The target is a putative toxin-antitoxin system toxin component of the PIN family, from unclassified Candidatus Altiarchaeales.

Target sequence: MKIVVLDTNILISATFWDGNESKLIEKVEEENVVMVTSPEILDEFRRTLAKDRFPLTSEEIDDTVSRMSLLAMIIHPQTKVNVVKDDLEDNKFLECALDAGADFIVSGDRHLLDLKIFKGIKIVKCKKFLEIFGN

Starting minibinder sequence: MEKNKEYRKKLEVWYKVVVEKFKEFDPDNPKVIEAIKILKDIYEFIDEKIKNGIDGEELFELFQLFNTIYLLLLKKLRE

Modelled complex:
Amino acid sequence: MKIVVLDTNILISATFWDGNESKLIEKVEEENVVMVTSPEILDEFRRTLAKDRFPLTSEEIDDTVSRMSLLAMIIHPQTKVNVVKDDLEDNKFLECALDAGADFIVSGDRHLLDLKIFKGIKIVKCKKFLEIFGN
Amino acid sequence: MEKNKEYRKKLEVWYKVVVEKFKEFDPDNPKVIEAIKILKDIYEFIDEKIKNGIDGEELFELFQLFNTIYLLLLKKLRE
Repeated sequence: MKIVVLDTNILISATFWDGNESKLIEKVEEENVVMVTSPEILDEFRRTLAKDRFPLTSEEIDDTVSRMSLLAMIIHPQTKVNVVKDDLEDNKFLECALDAGADFIVSGDRHLLDLKIFKGIKIVKCKKFLEIFGN
Repeated sequence: MEKNKEYRKKLEVWYKVVVEKFKEFDPDNPKVIEAIKILKDIYEFIDEKIKNGIDGEELFELFQLFNTIYLLLLKKLRE
């Protein structure tokens, strides 16, 4: 069974739309894939949900974050990574994945995707990830 | 019903995945063998605590203990 870290936009997409991202979360719910996250990633997820483009109450935000948190194993990364220079916020996904022993990071972000592989961790788009495990 | 059953299942799934991560190293390495033994002992301790009844705060602390030990053991093997 593979360990995966999802970037914030994957979490957001899975929350609001039927598509590849929600299918990935279904595999987590079915225990076919293990999702790992960190307090830093969950904090970004919460802040993104709070933006004006998402018409959620504070209670709805709390419920949404809680449900996603219950699906994941939460770890507290101790290794610092400074590989992505153009977007320092992206390094938290690498830190989480490295310390958790993740097999994949699933992301649509160009700065992460351009790495392709980081210390044995494969960085792929959601569609590509599902093609690897959909079969 | 059963929060306890759900918690035990989550721990079991995570434990199995973590052990498989250590087996990706050399399984004949004494450090790998010892790491797996340590994780097994902690898993069994936490599983017994959940089975006998545990509050959510104690459960959170025990999962964090397991994960702290896992991360330290994994880091040592990479060195």

All structures and binding effects here are model predictions, so experiments might tell a different story.

## Trial 1: L71Y

The mutation L71Y, in the binder's third helix, left predicted binding about the same. Leu71 had rested against the target's Asp99, and tyrosine kept that contact while adding a hydrogen bond to Thr79. However, the binder's Asn67 lost its contact with target Met73 and its hydrogen bond to the Ile74 backbone, perhaps cancelling the gain. The starting design remained the current lead.

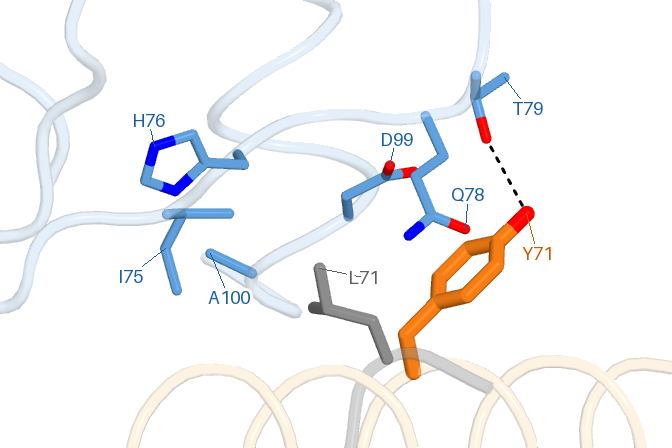
L71Y beside target Thr79 and Asp99, with the old side chain in gray, the new one in orange and target residues in blue. Each close-up shows one of several predicted models, with close polar atoms joined by dashes; the discussion ignores those that don't recur across predictions.

## Trial 2: V17G and K21H

Together, V17G and K21H in the first helix were predicted to diminish binding sharply, and no reliable complex emerged. Val17 had nestled against the target's Met1, Ile3 and Val34, while Lys21 had hydrogen-bonded to the Gly101 backbone and formed a salt bridge with Asp103. Glycine offers no side chain and destabilizes helices, and histidine is shorter than lysine and mostly uncharged. Either could have been responsible, and both were dropped.

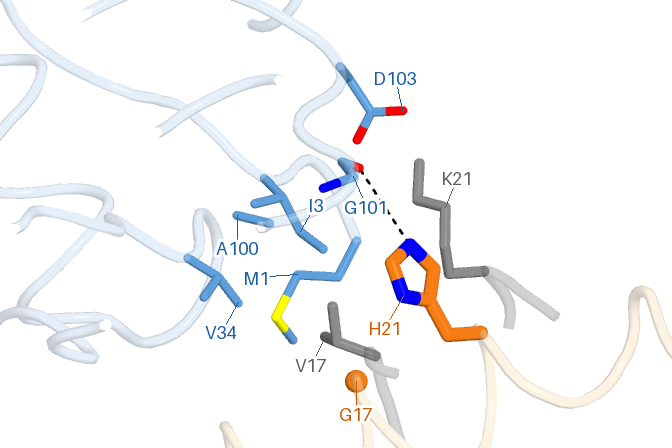
V17G and K21H near target Met1, Ile3, Val34, Gly101 and Asp103.

## Trial 3: K10F and Y70T

A variant carrying K10F and Y70T was predicted to bind far worse than the current lead. In the first helix, Lys10 had donated hydrogen bonds to the backbone of target Leu70 and Ala72, which phenylalanine cannot do. In the third, Tyr70 had leaned on target Ala100 and bonded to its backbone, probably beyond threonine's reach. The variant could not be placed with confidence and was set aside.

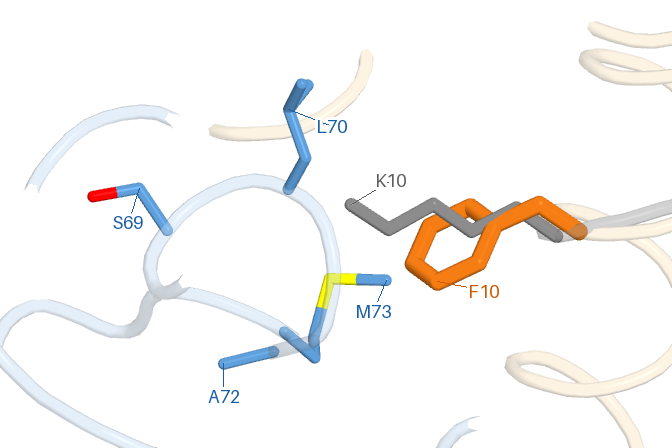
K10F overlaid on the earlier design's pose, near target Leu70, Ala72 and Met73.

## Trial 4: K10M and V13N

Pairing K10M with V13N also greatly diminished predicted binding, leaving the complex unresolved. Methionine resembles lysine in shape but lacks the amino group that had bonded to the target's backbone. One helical turn along, asparagine put a polar group where Val13 had made a hydrophobic contact with target Met1. Their effects could not be separated, and neither was kept.

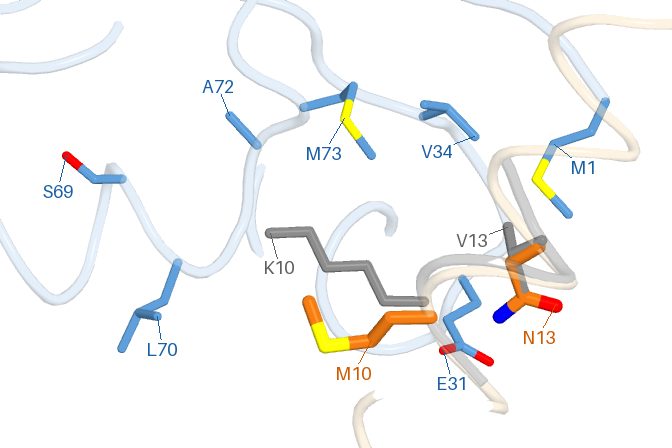
K10M and V13N overlaid on the earlier design's pose, near target Met1, Leu70 and Ala72.

## Trial 5: E24D

With E24D alone, the binder was predicted to bind much worse and had no dependable position on the target. Glu24, in the first helix, had sat near the like-charged target Asp103, and the contacts do not explain why shortening it cost so much. Aspartate's weaker preference for helices is one possibility. Glu24 stayed.

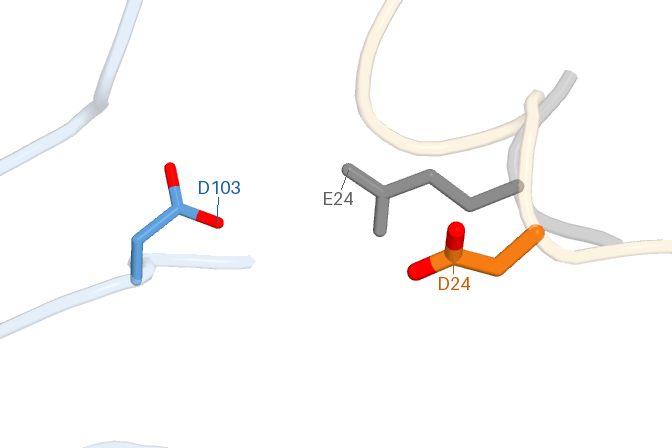
E24D overlaid on the earlier design's pose, beside target Asp103.

## Trial 6: Y70S and L74I

The third-helix mutations Y70S and L74I were predicted to diminish binding severely and were discarded. Serine removed the ring that had lain against target Ala100 and is probably too short to keep the backbone hydrogen bond there. Leu74 had only grazed the target's Asp99 and Gly101. That made Tyr70 the more obvious loss, although the uncertain complex could not rule out a cost from isoleucine.

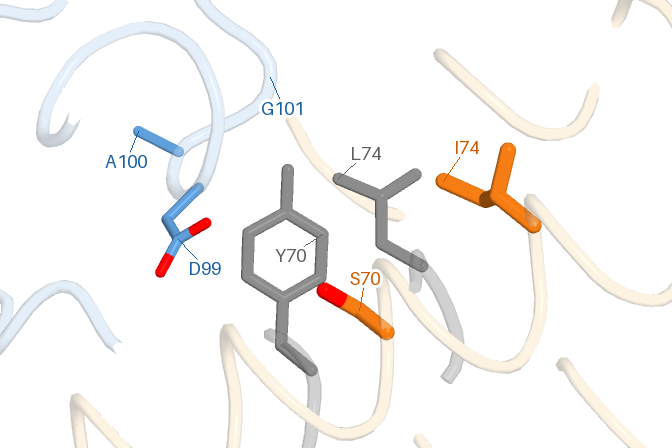
Y70S and L74I facing target Asp99, Ala100 and Gly101.

## Trial 7: K9T and N67L

Predicted binding fell steeply with K9T and N67L, and no convincing arrangement was found. The binder's Lys9 had lain against target Glu31, while Asn67 had touched Met73 and Ile75 and hydrogen-bonded to the Ile74 backbone. Leucine might seem suited to those hydrophobic neighbors, but it could have covered a polar backbone group without bonding to it. Threonine may also have contributed, and the current lead was unchanged.

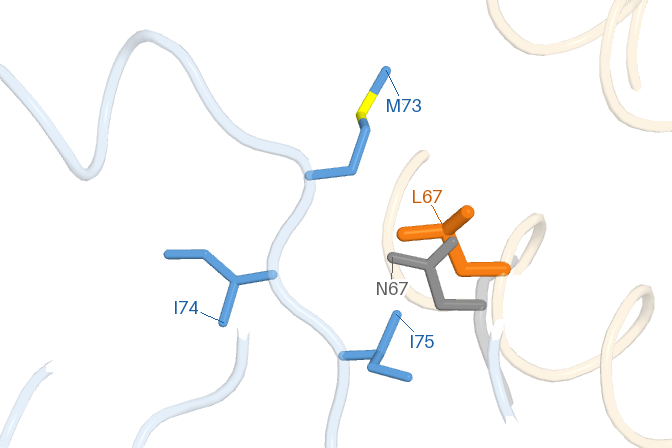
N67L alongside target Met73, Ile74 and Ile75.

## Trial 8: K21L

On its own, K21L was predicted to bind far worse, with no trustworthy pose, and was rejected. Leucine can supply neither Lys21's salt bridge to target Asp103 nor its hydrogen bond to the Gly101 backbone. This site therefore appeared to favor a long, positively charged side chain, which would also fit the earlier histidine result.

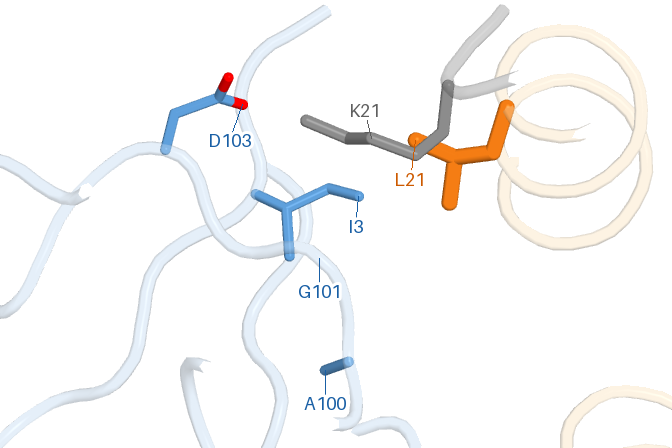
K21L near target Ile3, Gly101 and Asp103.

## Trial 9: N67Q and Y70L

Combining N67Q and Y70L was predicted to diminish binding drastically, and the binder's placement became uncertain. Glutamine kept Asn67's amide but extended it, possibly overshooting the target's Ile74 backbone. Leucine kept some of Tyr70's hydrophobic bulk but had no hydroxyl to offer the backbone of target Ala100. Neither could be singled out, and neither went forward.

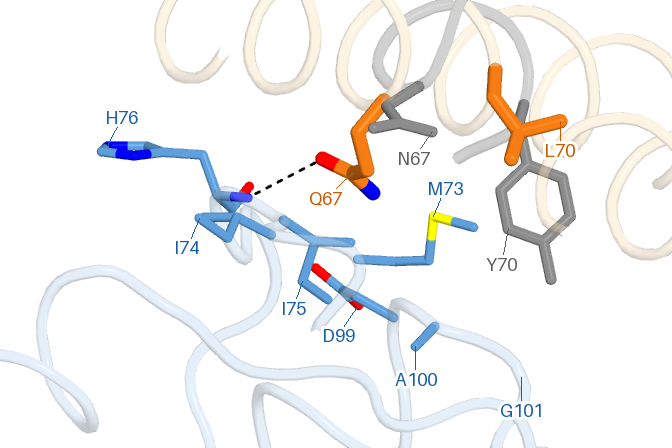
N67Q and Y70L near target Met73, Ile74, Ile75 and Ala100.

## Trial 10: V17L and L71Q

V17L and L71Q made little difference to predicted binding. Leu17 met the same target residues as valine had: Met1, Ile3 and Val34. Gln71 left target Asp99 for Ile75 and His76, hydrogen-bonding to the latter's backbone. The binder's Trp14, Phe60 and Tyr70 gained contacts, but Lys10 lost its backbone hydrogen bonds and its contact with target Met73. The exchange seemed roughly even, and the starting design remained the current lead.

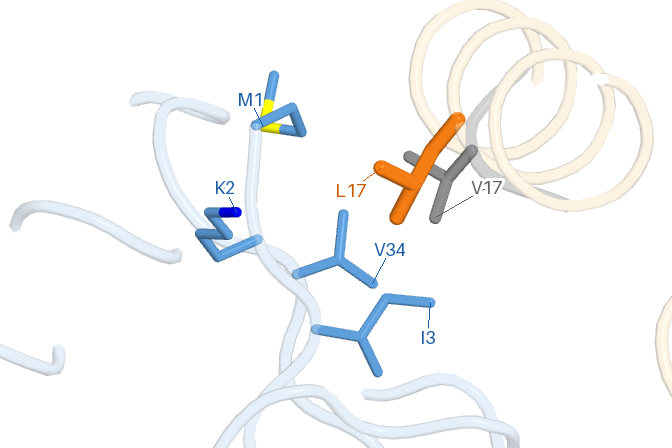
V17L against target Met1, Ile3 and Val34.

## Trial 11: K75R

The mutation K75R, near the end of the third helix, was predicted to boost binding. Lys75 had only brushed the target's Thr79, and arginine made similarly faint contact with Gln78 and Thr79. The binder's Leu71 also gained a contact with target Ile75. A subtle settling of the helix may have helped, though these small changes do not fully explain the result. This variant became the current lead.

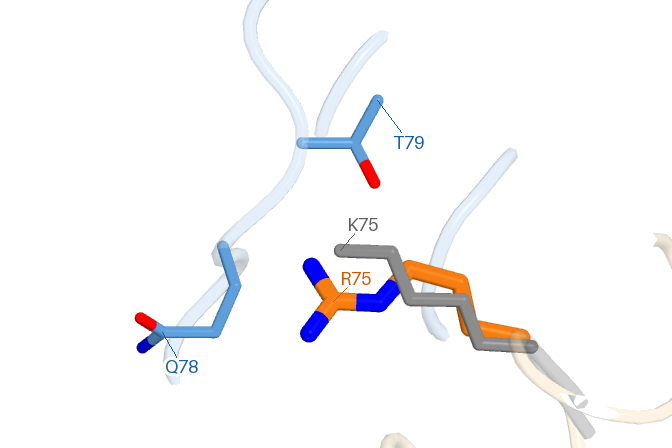
K75R near target Gln78 and Thr79.

## Trial 12: F63Y

With F63Y, the binder was predicted to bind worse than the current lead. This third-helix ring lay against target Met73 both before and after, but the added hydroxyl found no bonding partner on the target. The binder's Asn67 lost touch with Met73, and a new salt bridge from Lys9 to target Glu31 apparently did not compensate. The hydroxyl may have been unwelcome beside a hydrophobic patch, and Phe63 was retained.

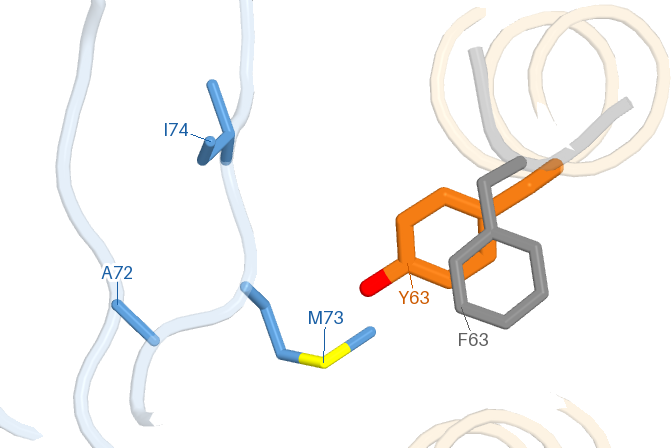
F63Y beside target Ala72, Met73 and Ile74.

## Trial 13: V17K

V17K was predicted to diminish binding heavily and yielded no credible complex. In the current lead, Val17 sat against the target's hydrophobic Met1 and Ile3. Leucine had been tolerated here in Trial 10, so the likelier problem was burying lysine's charge rather than simply adding bulk. The mutation was dropped.

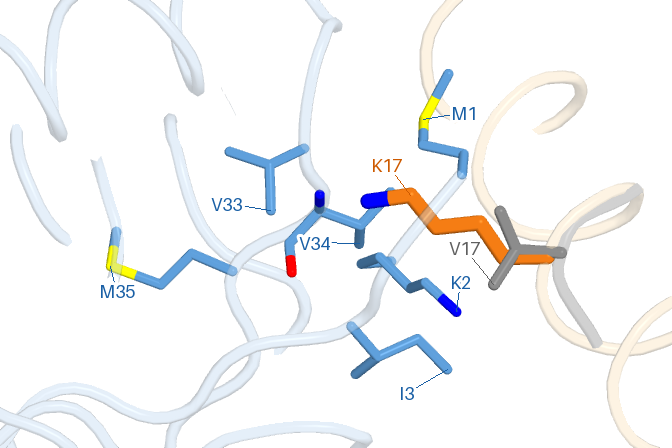
V17K overlaid on the earlier design's pose, near target Met1, Ile3 and Val34.

## Trial 14: V17A and L74F

Introduced together, V17A and L74F were predicted to boost binding. Alanine, small but nonpolar, preserved the contacts with target Met1 and Ile3. Where Leu74 had only skimmed the target's surface, phenylalanine settled against Gly101, whose lack of a side chain leaves room for a flat ring.

Elsewhere, the binder's Val13 reached target Glu31, Lys21 reached Ile3, and Arg78 formed a salt bridge with Asp99. This suggested a closer fit for both helices, though neither mutation could take sole credit. Both entered the current lead.

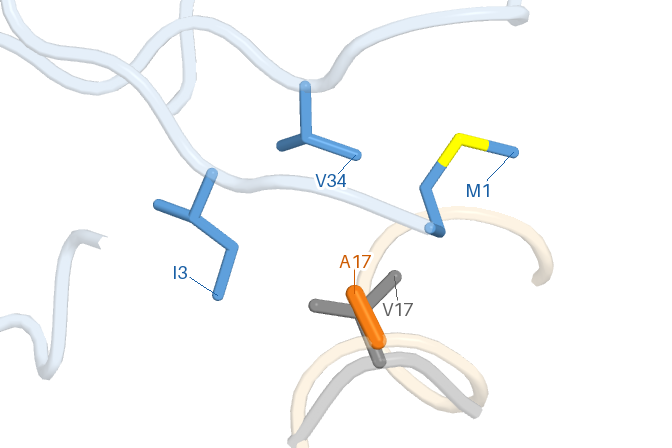
V17A facing target Met1, Ile3 and Val34.

## Trial 15: F74A and R78W

The pair F74A and R78W was predicted to bind much worse, without a well-defined pose. Alanine removed the ring lying on target Gly101. Tryptophan replaced Arg78, at the binder's C-terminal end, which had hydrogen-bonded to the target's Leu98 backbone and paired with Asp99. Lost surface contact, lost charge or tryptophan's bulk could each have mattered, and the current lead stood.

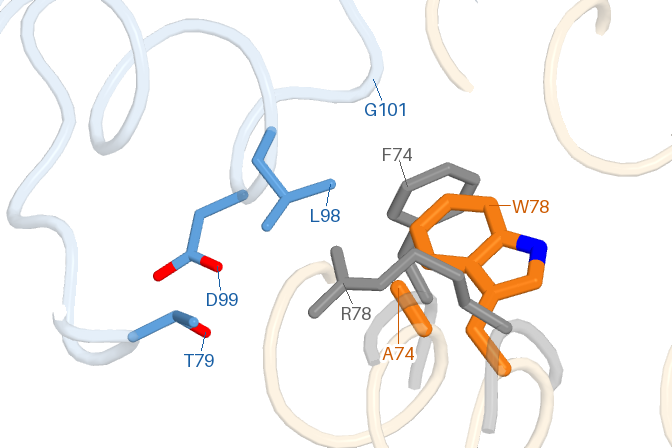
F74A and R78W overlaid on the earlier design's pose, near target Leu98, Asp99 and Gly101.

## Trial 16: F74E and R75L

Predicted binding dropped sharply with F74E and R75L, and the complex could not be modelled reliably. Glutamate exchanged the ring at target Gly101 for a negative charge near Asp99, a probable source of repulsion. Leucine removed the arginine that had helped in Trial 11, despite its light contact with target Gln78 and Thr79. Both were plausible costs, and the variant was abandoned.

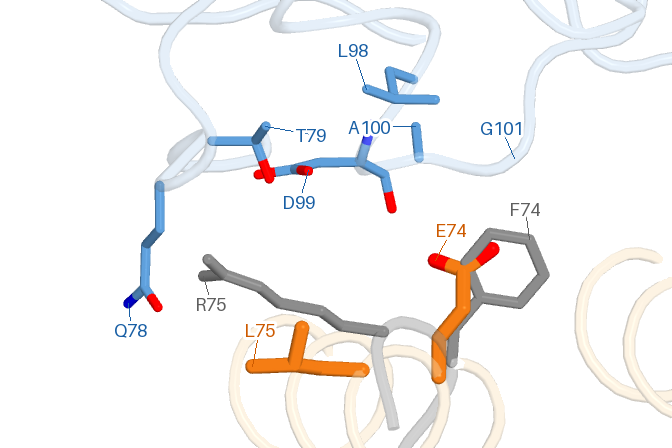
F74E and R75L overlaid on the earlier design's pose, near target Gln78, Thr79, Asp99 and Gly101.

## Trial 17: R78Y

R78Y was predicted to bind about as well as the current lead, which stayed in place. Tyrosine made no lasting contact, giving up Arg78's bonds to target Leu98 and Asp99. Meanwhile, the binder's Lys10 moved from the target's Leu70, Ala72 and Met73 to a salt bridge with Glu31, and Trp14 gained contact with Ala72. Arg78 thus looked replaceable, suggesting that its loss alone did not explain Trial 15.

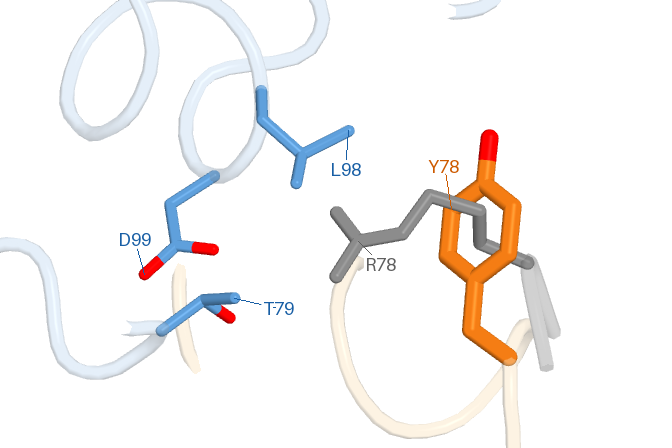
R78Y near target Thr79, Leu98 and Asp99.

## Trial 18: K10R and N67S

The combination of K10R and N67S was predicted to boost binding. Arginine's broad, charged tip can serve several partners, and here it kept the hydrogen bond to the target's Leu70 backbone while forming a salt bridge with Glu31. It also lay against target Leu71, giving up Ala72 and Met73. Ser67 lost asparagine's hydrogen bond and only brushed target Met73, Ile74 and Ile75.

The surrounding hydrophobic contacts shifted too. The binder's Trp14 traded target Ile3 and Val36 for Ala72, Val18 gained Met73 as Phe63 lost it, and Phe60 reached Ile74. Serine's small size may have allowed this rearrangement, but the mutations were not tested separately. Both were kept.

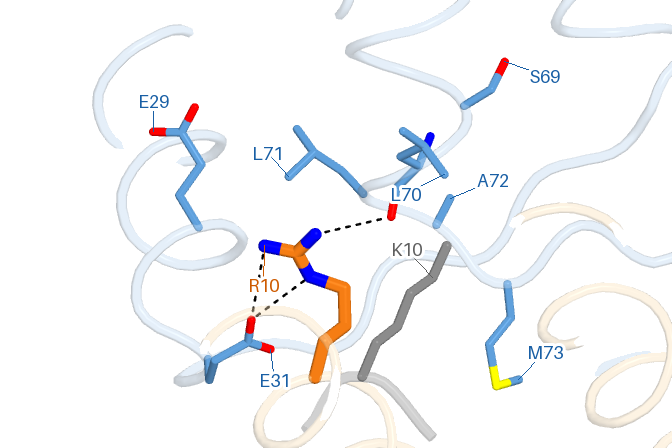
K10R among target Glu31, Leu70, Leu71, Ala72 and Met73.

## What this target wants from a binder

The best design overall carried K10R, V17A, N67S, L74F and K75R. It was predicted to bind far better than the starting design, with a confidently modelled interface.

Final sequence: MEKNKEYRKRLEVWYKAVVEKFKEFDPDNPKVIEAIKILKDIYEFIDEKIKNGIDGEELFELFQLFSTIYLLLFRKLRE

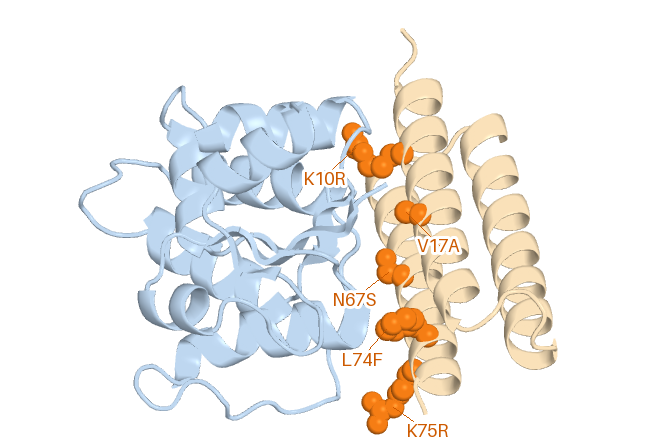
The final complex, with the target in pale blue, the binder in pale orange and side chains that differ from the start as orange spheres.

On the binder's first helix, the predictions favor a nonpolar center flanked by positive charges. Val13, Trp14, Ala17 and Val18 covered the target's Met1, Ile3, Val34 and Met73, though Trp14 and Val18 were never varied. On either side, Arg10 and Lys21 each combined a backbone hydrogen bond with a salt bridge, to target Glu31 and Asp103 respectively. Lys21 had the firmer support, since it was tested alone.

On the third helix, the predictions favor Tyr70 against target Ala100, Phe74 over Gly101 and arginine at binder position 75, with room for a small serine at 67. Only Arg75 was isolated among these, so the other preferences are tentative. Binder positions 71 and 78 were more forgiving.

The clearest things to avoid in the binder are lysine at 17, leucine at 21, aspartate at 24 and, less severely, tyrosine at 63. Paired mutations also argue against hydrophobic residues at 10, smaller replacements for Tyr70, and alanine or glutamate at 74. An added hydrogen bond was not enough to boost predicted binding when contacts slipped elsewhere, so each mutation is best judged across the whole interface.